Nanobody substitutions against a barstar domain protein

The target is a barstar (barnase inhibitor) domain-containing protein from Intrasporangiaceae, and the sequence here may be just one domain of it. Its site combines a hydrophobic stretch of helix, neighboring strands and several acidic side chains.

Target sequence: MIRTIGPKVDLAGLIADAIEEGREVHVVEATETKQGTLEAFAEALDFPGWFGHNLDALADCLDHLAEHATQPWELIVDHVAALRAADDPAYTGLHLVLADLTLRHPSIHVTLLAR

Starting nanobody: QVQLVESGGGLVQVGGSLRLSCVVSGSISSSYNMGWYRQAPGKRREMVADIWIRDLKVYAGSVKGRFTISRDNAKKTSYLQMNNVKPEDTGVYYCRLLKGTAYWGQGTQVTVSS

Co-folded model of the target and the binder:
């Protein structure tokens, strides 16, 4: 499942609710650039040093983590509106990667915060 | 190698206060989340408080207004200030660090007595 929420957001409430549902929560802060956003994923999810810093590499790393997850996830990506406004193709590509992730791994929920 | 060491647990009277500390040792980036979870006998481990990047603090409804989470990044330490404790606060309190994967401490017992 992938959903978009915003611009009015209660992030603390979203985190608390996901934890109460038994989900492992990860929060990634998108930036106004594709590369800054990829770095934010790598930092938040502790990607290996050989991470390629492109959308295909992101998909591969997320798929790998999802295959080894021991509990369901709530992946929250904040500030996607800032990315979309500055680099709409990067936003579109990111959205497709995350949507595909949730189809391949139904235990992973993605929430995009449009702010 | 990341290790988490809790301290500060013990016996506390109803209505009293207790401060838990969790020290992180080992090599880890500064971009991580810390939290406190608790488990009473026969119950599931539950979140008590979490602190996320940009100092975003998240609390369980049952402790909101009574407990405060904080951290000192220079000391790699998370704190849980427990005020106005109740019997239902009794349990083993675990420190958790989340950075890609979750790391847990060994737990410290908190017992609230009348």
């Amino acid at each position: 499942m992938i959903r978009t929420i915003g611009p009015k957001v209660d992030l603390a409430g979203l985190i608390a609710d996901a934890i109460e549902e038994g989900r492992e929560v990860h929060v990634v802060e998108a930036t106004e650039t594709k590369q800054g956003t990829l770095e934010a994923f790598a930092e938040a999810l502790d990607f290996p040093g050989w991470f390629g810093h492109n959308l295909d590499a992101l998909a591969d790393c997320l798929d790998h983590l999802a295959e080894h997850a021991t509990q369901p996830w709530e992946l929250i990506v904040d500030h996607v509106a800032a990315l979309r406004a500055a680099d709409d193709p990067a936003y579109t590509g990111l959205h497709l990667v995350l949507a595909d992730l949730t189809l391949r791994h139904p235990s992973i929920h993605v929430t995009l915060l449009a702010r | 190698q990341v290790q988490l060491v809790e301290s500060g647990g013990g016996l506390v009277q109803v209505g009293g206060s207790l401060r838990l500390s969790c020290v992180v040792s080992g090599s880890i980036s500064s971009s991580y989340n810390m939290g406190w979870y608790r488990q009473a006998p026969g119950k599931r481990r539950e979140m008590v408080a979490d602190i996320w990047i940009r100092d975003l603090k998240v609390y369980a409804g049952s402790v909101k207004g009574r407990f405060t989470i904080s951290r000192d990044n220079a000391k790699k330490t998370s704190y849980l200030q427990m005020n106005n404790v109740k019997p239902e606060d009794t349990g083993v309190y675990y420190c958790r660090l989340l950075k890609g994967t979750a790391y847990w401490g060994q737990g410290t017992q908190v017992t609230v007595s009348s």

Numbering runs sequentially along each chain, with no antibody scheme. All structures and binding effects here are computed and would need confirming by experiment.

At the start, the nanobody's CDR2 and framework Met47 cover the target's helix from Leu11 to Ile19, with CDR2 also reaching strand residues Val25, Val27 and Glu29. CDR3 meets target Glu24, His26 and Asp46, and both CDR1 and CDR3 contact target Glu43. Each mutant is one nanobody substitution made on the running best and compared with it.

Met34Ile, in CDR1, gives higher predicted affinity and becomes the running best. Neither side chain has a lasting contact with the target, and binder Leu98 even loses its contact with target Glu24. The contacts don't explain the gain, though a beta-branched residue might support the loop better.

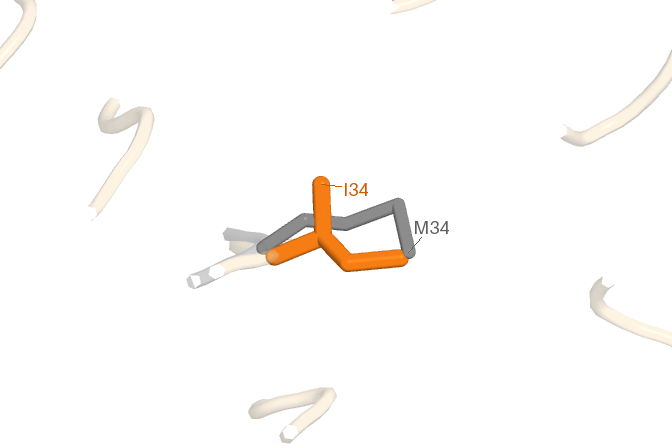
Met34Ile, with the old side chain in gray and the new in orange; target residues, blue in these close-ups, are too distant to appear. Only one of the repeated predictions is pictured each time, with dashes for its possible hydrogen bonds; the text counts only contacts that most of the models share.

Arg54Gly, in CDR2, is predicted to bind more weakly. The arginine lies against target Glu29 and forms a salt bridge with it, while glycine offers no contact, and binder Met47 also leaves target Ala16. The salt bridge seems worth having even with the target's like-charged Arg115 nearby.

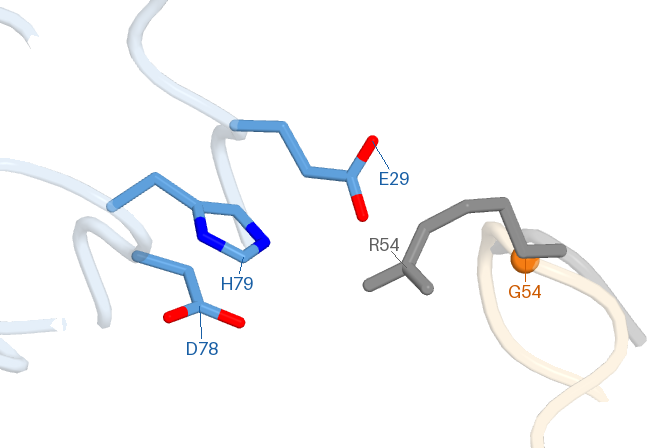
Arg54Gly with target Glu29, Asp78 and His79.

With Gly100Lys, in CDR3, predicted affinity is lower. Glycine only grazes target Glu24, His26 and Ala44 through Asp46. Lysine makes a salt bridge to Asp46, but binder Ser31 and Lys99 lose hydrogen bonds to target Glu43, and binder Leu98 comes off His26. The new charge pair apparently cannot pay for that disruption.

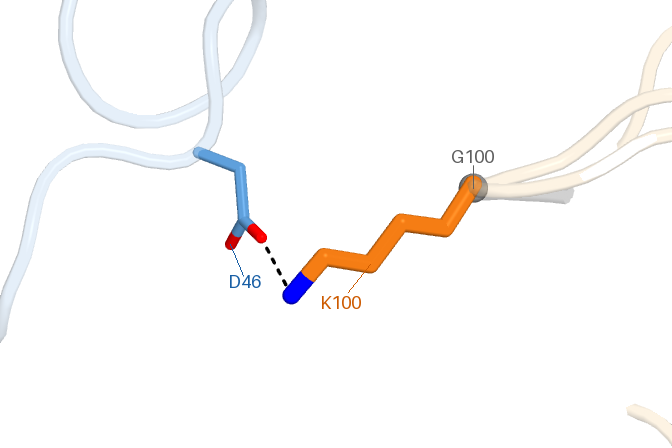
Gly100Lys with target Asp46, the old binder laid onto the new pose.

Leu98Ile, also in CDR3, lowers predicted affinity sharply. Leucine rests against target His26, whereas isoleucine keeps no consistent contact, and a new one between binder Ile53 and target Val27 does not compensate. The two are isomers, so shape is the likely issue: isoleucine branches closer to the backbone.

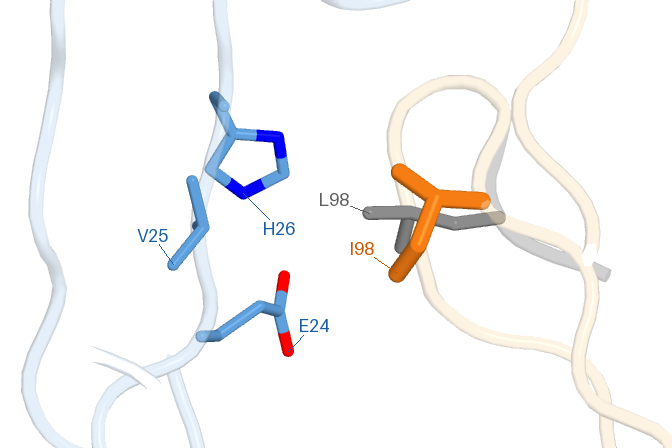
Leu98Ile with target Glu24, Val25 and His26.

Gly100Asp is predicted to bind far more weakly. The complex cannot be modelled reliably, so its contacts are unknown. Crowding may be involved, plausibly made worse by a carboxylate near target Glu24 and Asp46.

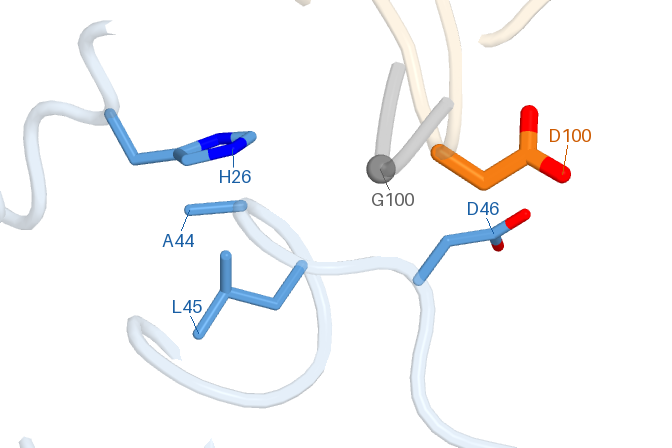
Gly100Asp with target His26, Ala44, Leu45 and Asp46.

Predicted affinity is higher with Asn33Thr, in CDR1, so it joins Ile34 in the running best. Neither asparagine nor threonine maintains a contact with the target, which leaves the cause unclear. An indirect effect on loop shape is possible.

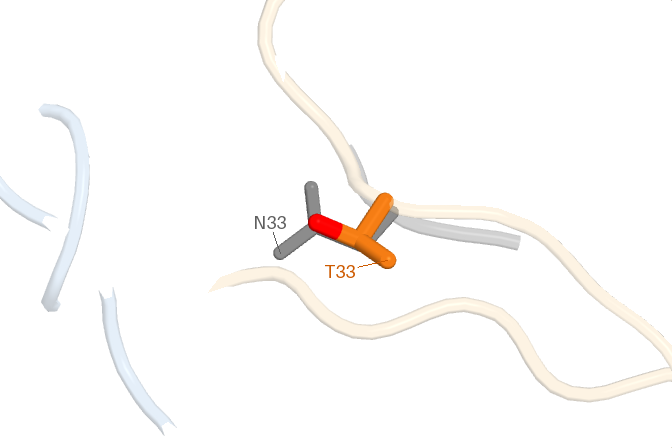
Asn33Thr, with no target residue near enough to draw.

Leu98Met is predicted to bind more weakly. Methionine touches target Glu24 in place of His26. As with isoleucine, staying hydrophobic seems insufficient once the histidine contact is gone.

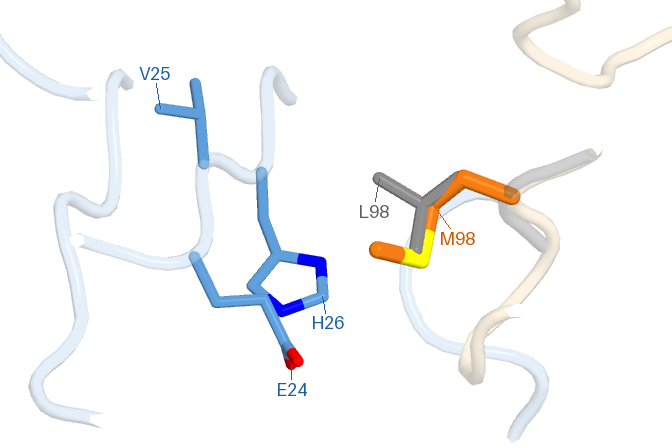
Leu98Met with target Glu24, Val25 and His26.

For Gly100Ala, predicted affinity is much lower. In the current running best, the glycine backbone hydrogen-bonds to the backbone of target Ala44. Alanine instead meets target Leu45 and Leu65, while binder Ser31 loses its hydrogen bond to Glu43 and binder Leu98 loses His26. Such a cost for one methyl group suggests a tight space or a backbone conformation that favors glycine.

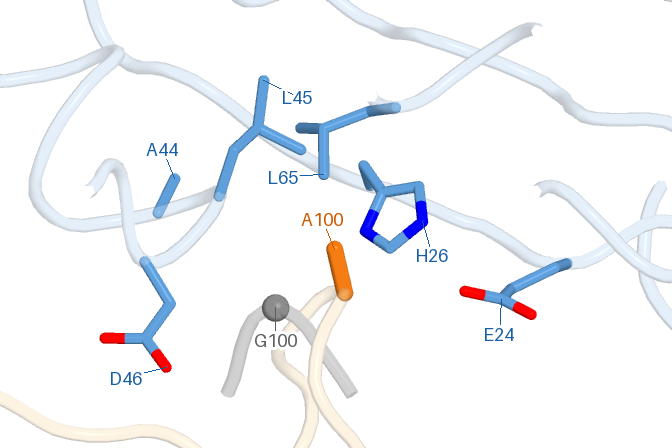
Gly100Ala with target Glu24, His26, Ala44, Leu45, Asp46 and Leu65.

Ile53Lys, in CDR2, leaves predicted affinity about the same, and isoleucine stays. Isoleucine sits against target Glu29, while lysine only brushes Glu29 and Glu43. It forms no salt bridge, so a positive charge near these acids brings no evident benefit.

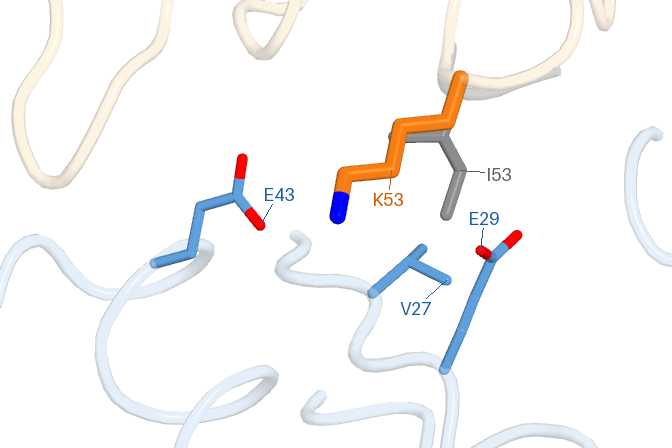
Ile53Lys with target Val27, Glu29 and Glu43.

Leu98Tyr has lower predicted affinity. Tyrosine trades the contact with target His26 for a hydrogen bond to Glu24. Next door, binder Lys99 loses its contact with Asp46 and Gly100 its backbone bond to Ala44, suggesting that the ring shifts CDR3.

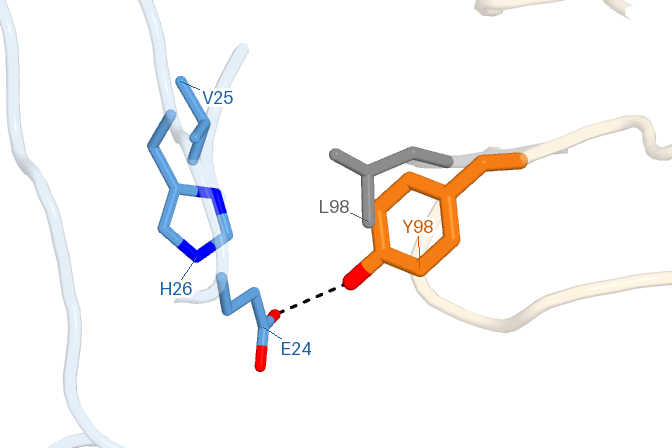
Leu98Tyr with target Glu24, Val25 and His26.

Trp52Tyr, in CDR2, is predicted to bind much more tightly and is carried forward with Thr33 and Ile34. Both rings lie against target Ile15, Val25 and Val27, and the gain comes despite the loss of binder Gly100's backbone bond to Ala44. The smaller ring may fit this hydrophobic patch between helix and strand more comfortably, but the contacts alone don't show why.

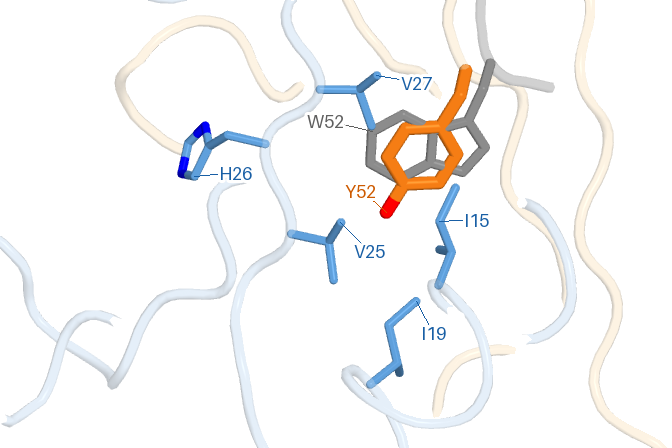
Trp52Tyr with target Ile15, Ile19, Val25, His26 and Val27.

With Ser29Ala, in CDR1, predicted affinity is essentially unchanged, so serine is retained. The hydrogen bond to target Glu43 gives way to a glancing contact. Meanwhile, binder Tyr52 gains a hydrogen bond to the Val25 backbone, and Gly100 regains its bond to Ala44. Either the serine bond matters little or these gains offset its loss.

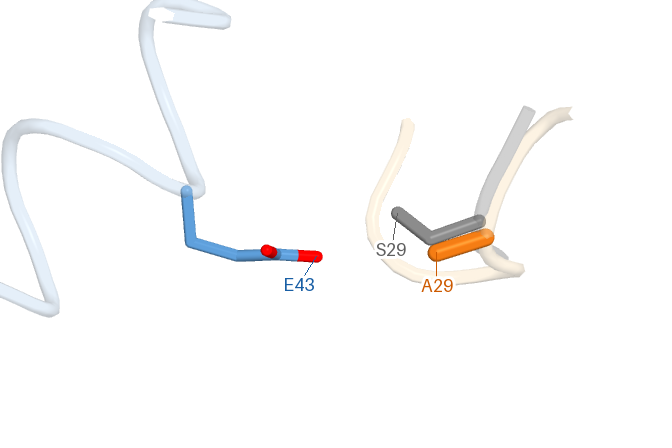
Ser29Ala with target Glu43.

Ala102Asn, in CDR3, is predicted to bind more weakly. Alanine just skims target Glu24, and asparagine hydrogen-bonds to it, but binder Lys99 no longer lies snugly against Glu43. A hydrogen bond that competes with water may be worth less than that fit.

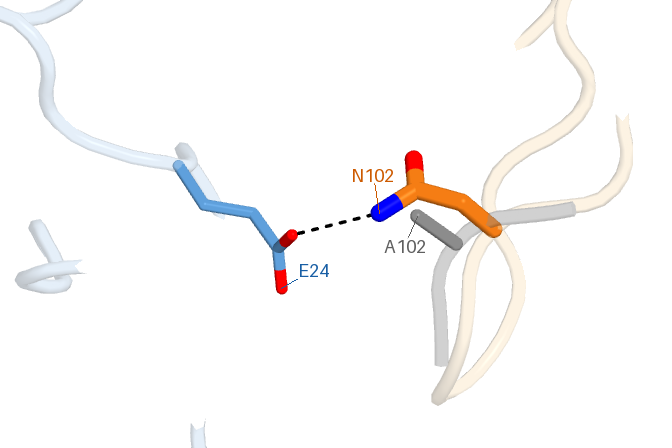
Ala102Asn with target Glu24.

Predicted affinity falls steeply with Gly100Tyr. Where glycine makes only light contact, tyrosine presses against target Leu45, Leu65 and Trp73 and hydrogen-bonds to the Leu65 backbone. However, binder Ser31 loses its hold on Glu43, and Lys99 loses its close fit there. Making room for the ring probably displaces the loops.

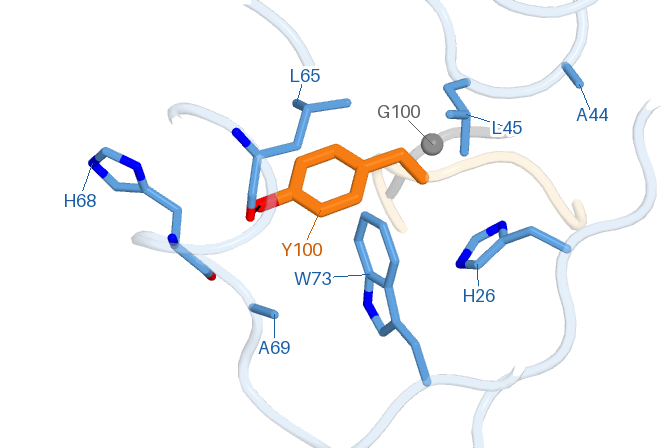
Gly100Tyr with target residues including Leu45, Leu65 and Trp73.

Ile53Tyr gives lower predicted affinity. Tyrosine keeps the contact with target Glu29 and adds Leu11, Val27 and Asp78, with a hydrogen bond to Asp78. Yet binder Lys99 loses both its packing and its salt bridge with Glu43. Unlike flexible lysine, a rigid ring here may tilt the nanobody at the expense of the other side of the interface.

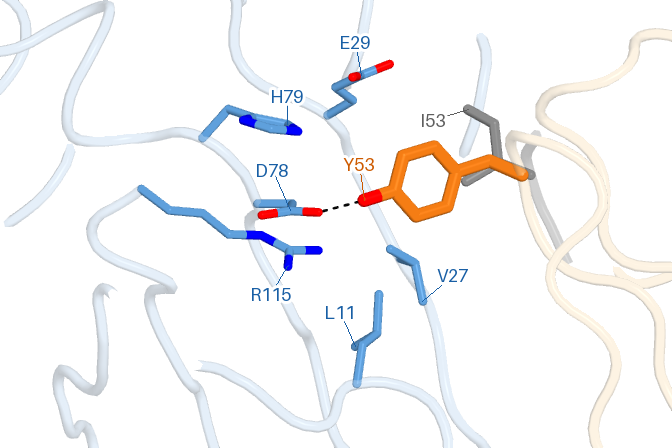
Ile53Tyr with target residues including Leu11, Val27, Glu29 and Asp78.

Gly100Arg is predicted to bind much more weakly. Arginine reaches target Asp46 and Leu65 without forming a salt bridge, and binder Lys99 again loses its packing and salt bridge with Glu43. Small, aromatic, acidic and basic replacements all do worse here, which points to a need for no side chain at all.

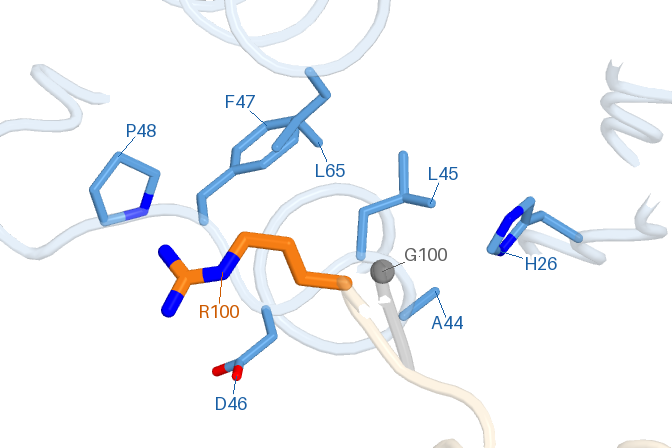
Gly100Arg with target residues including Leu45, Asp46 and Leu65.

Leu56Asn, in CDR2, causes a large drop in predicted affinity. Leucine covers target Leu11 and Ala12, while asparagine keeps only Leu11. Binder Gly100 recovers its bond to Ala44, but Ser31 loses its hydrogen bond to Glu43, and Lys99 its packing and salt bridge there. A polar amide is probably a poor partner for this nonpolar helix face.

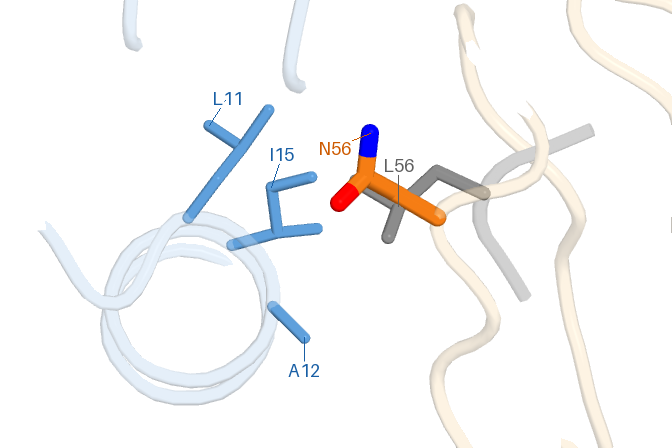
Leu56Asn with target Leu11, Ala12 and Ile15.

With Leu56Tyr, predicted affinity is lower. Tyrosine also keeps target Leu11 and loses Ala12. Its ring may preserve more nonpolar contact than asparagine does, but leucine's shape seems to suit the helix better than either.

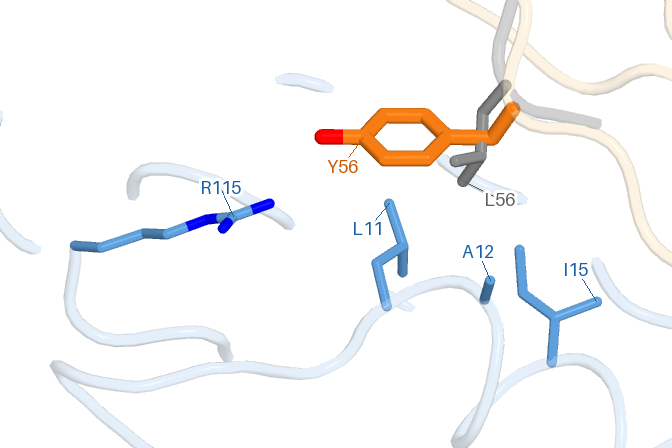
Leu56Tyr with target Leu11, Ala12, Ile15 and Arg115.

The best design overall carries Asn33Thr, Met34Ile and Trp52Tyr. It is predicted to bind much more tightly than the starting nanobody, and its interface is modelled with confidence.

Final nanobody: QVQLVESGGGLVQVGGSLRLSCVVSGSISSSYTIGWYRQAPGKRREMVADIYIRDLKVYAGSVKGRFTISRDNAKKTSYLQMNNVKPEDTGVYYCRLLKGTAYWGQGTQVTVSS

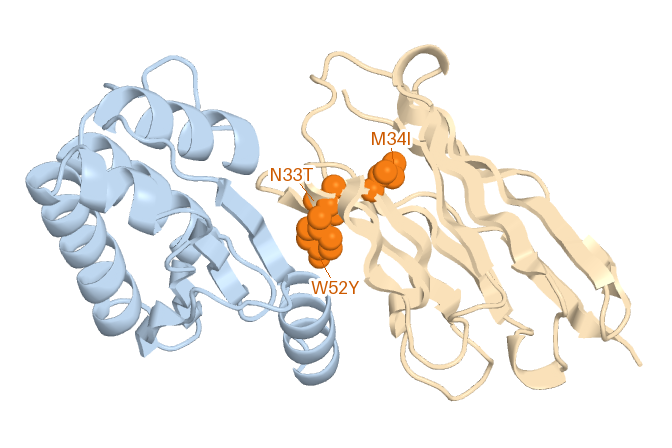
The whole final complex, with the target in pale blue, the nanobody in pale orange and the side chains that differ from the start as orange spheres.

For this target, the predictions favor well-fitted hydrophobic side chains over the helix and adjoining strand: binder Tyr52, in preference to tryptophan, on target Ile15, Val25 and Val27, and binder Leu56 on Leu11 and Ala12. Binder Val58 and Met47 complete that surface, though neither is varied here. In CDR3 they favor leucine at 98 against target His26, glycine at 100, and alanine over asparagine at 102. Thr33 and Ile34 are preferred in CDR1, apparently for indirect reasons.

The target's acids are best met by binder Arg54 on Glu29 and by Lys99 and Ser31 on Glu43. Support for the latter pair is indirect, since neither is substituted, but their contacts are disturbed in many mutants with lower predicted affinity. Binder position 29 tolerates alanine, and 53 tolerates lysine. The predictions argue against a side chain at 100, a polar or aromatic replacement at 56, tyrosine at 53, and new contacts that come at the cost of those with target His26 or Glu43.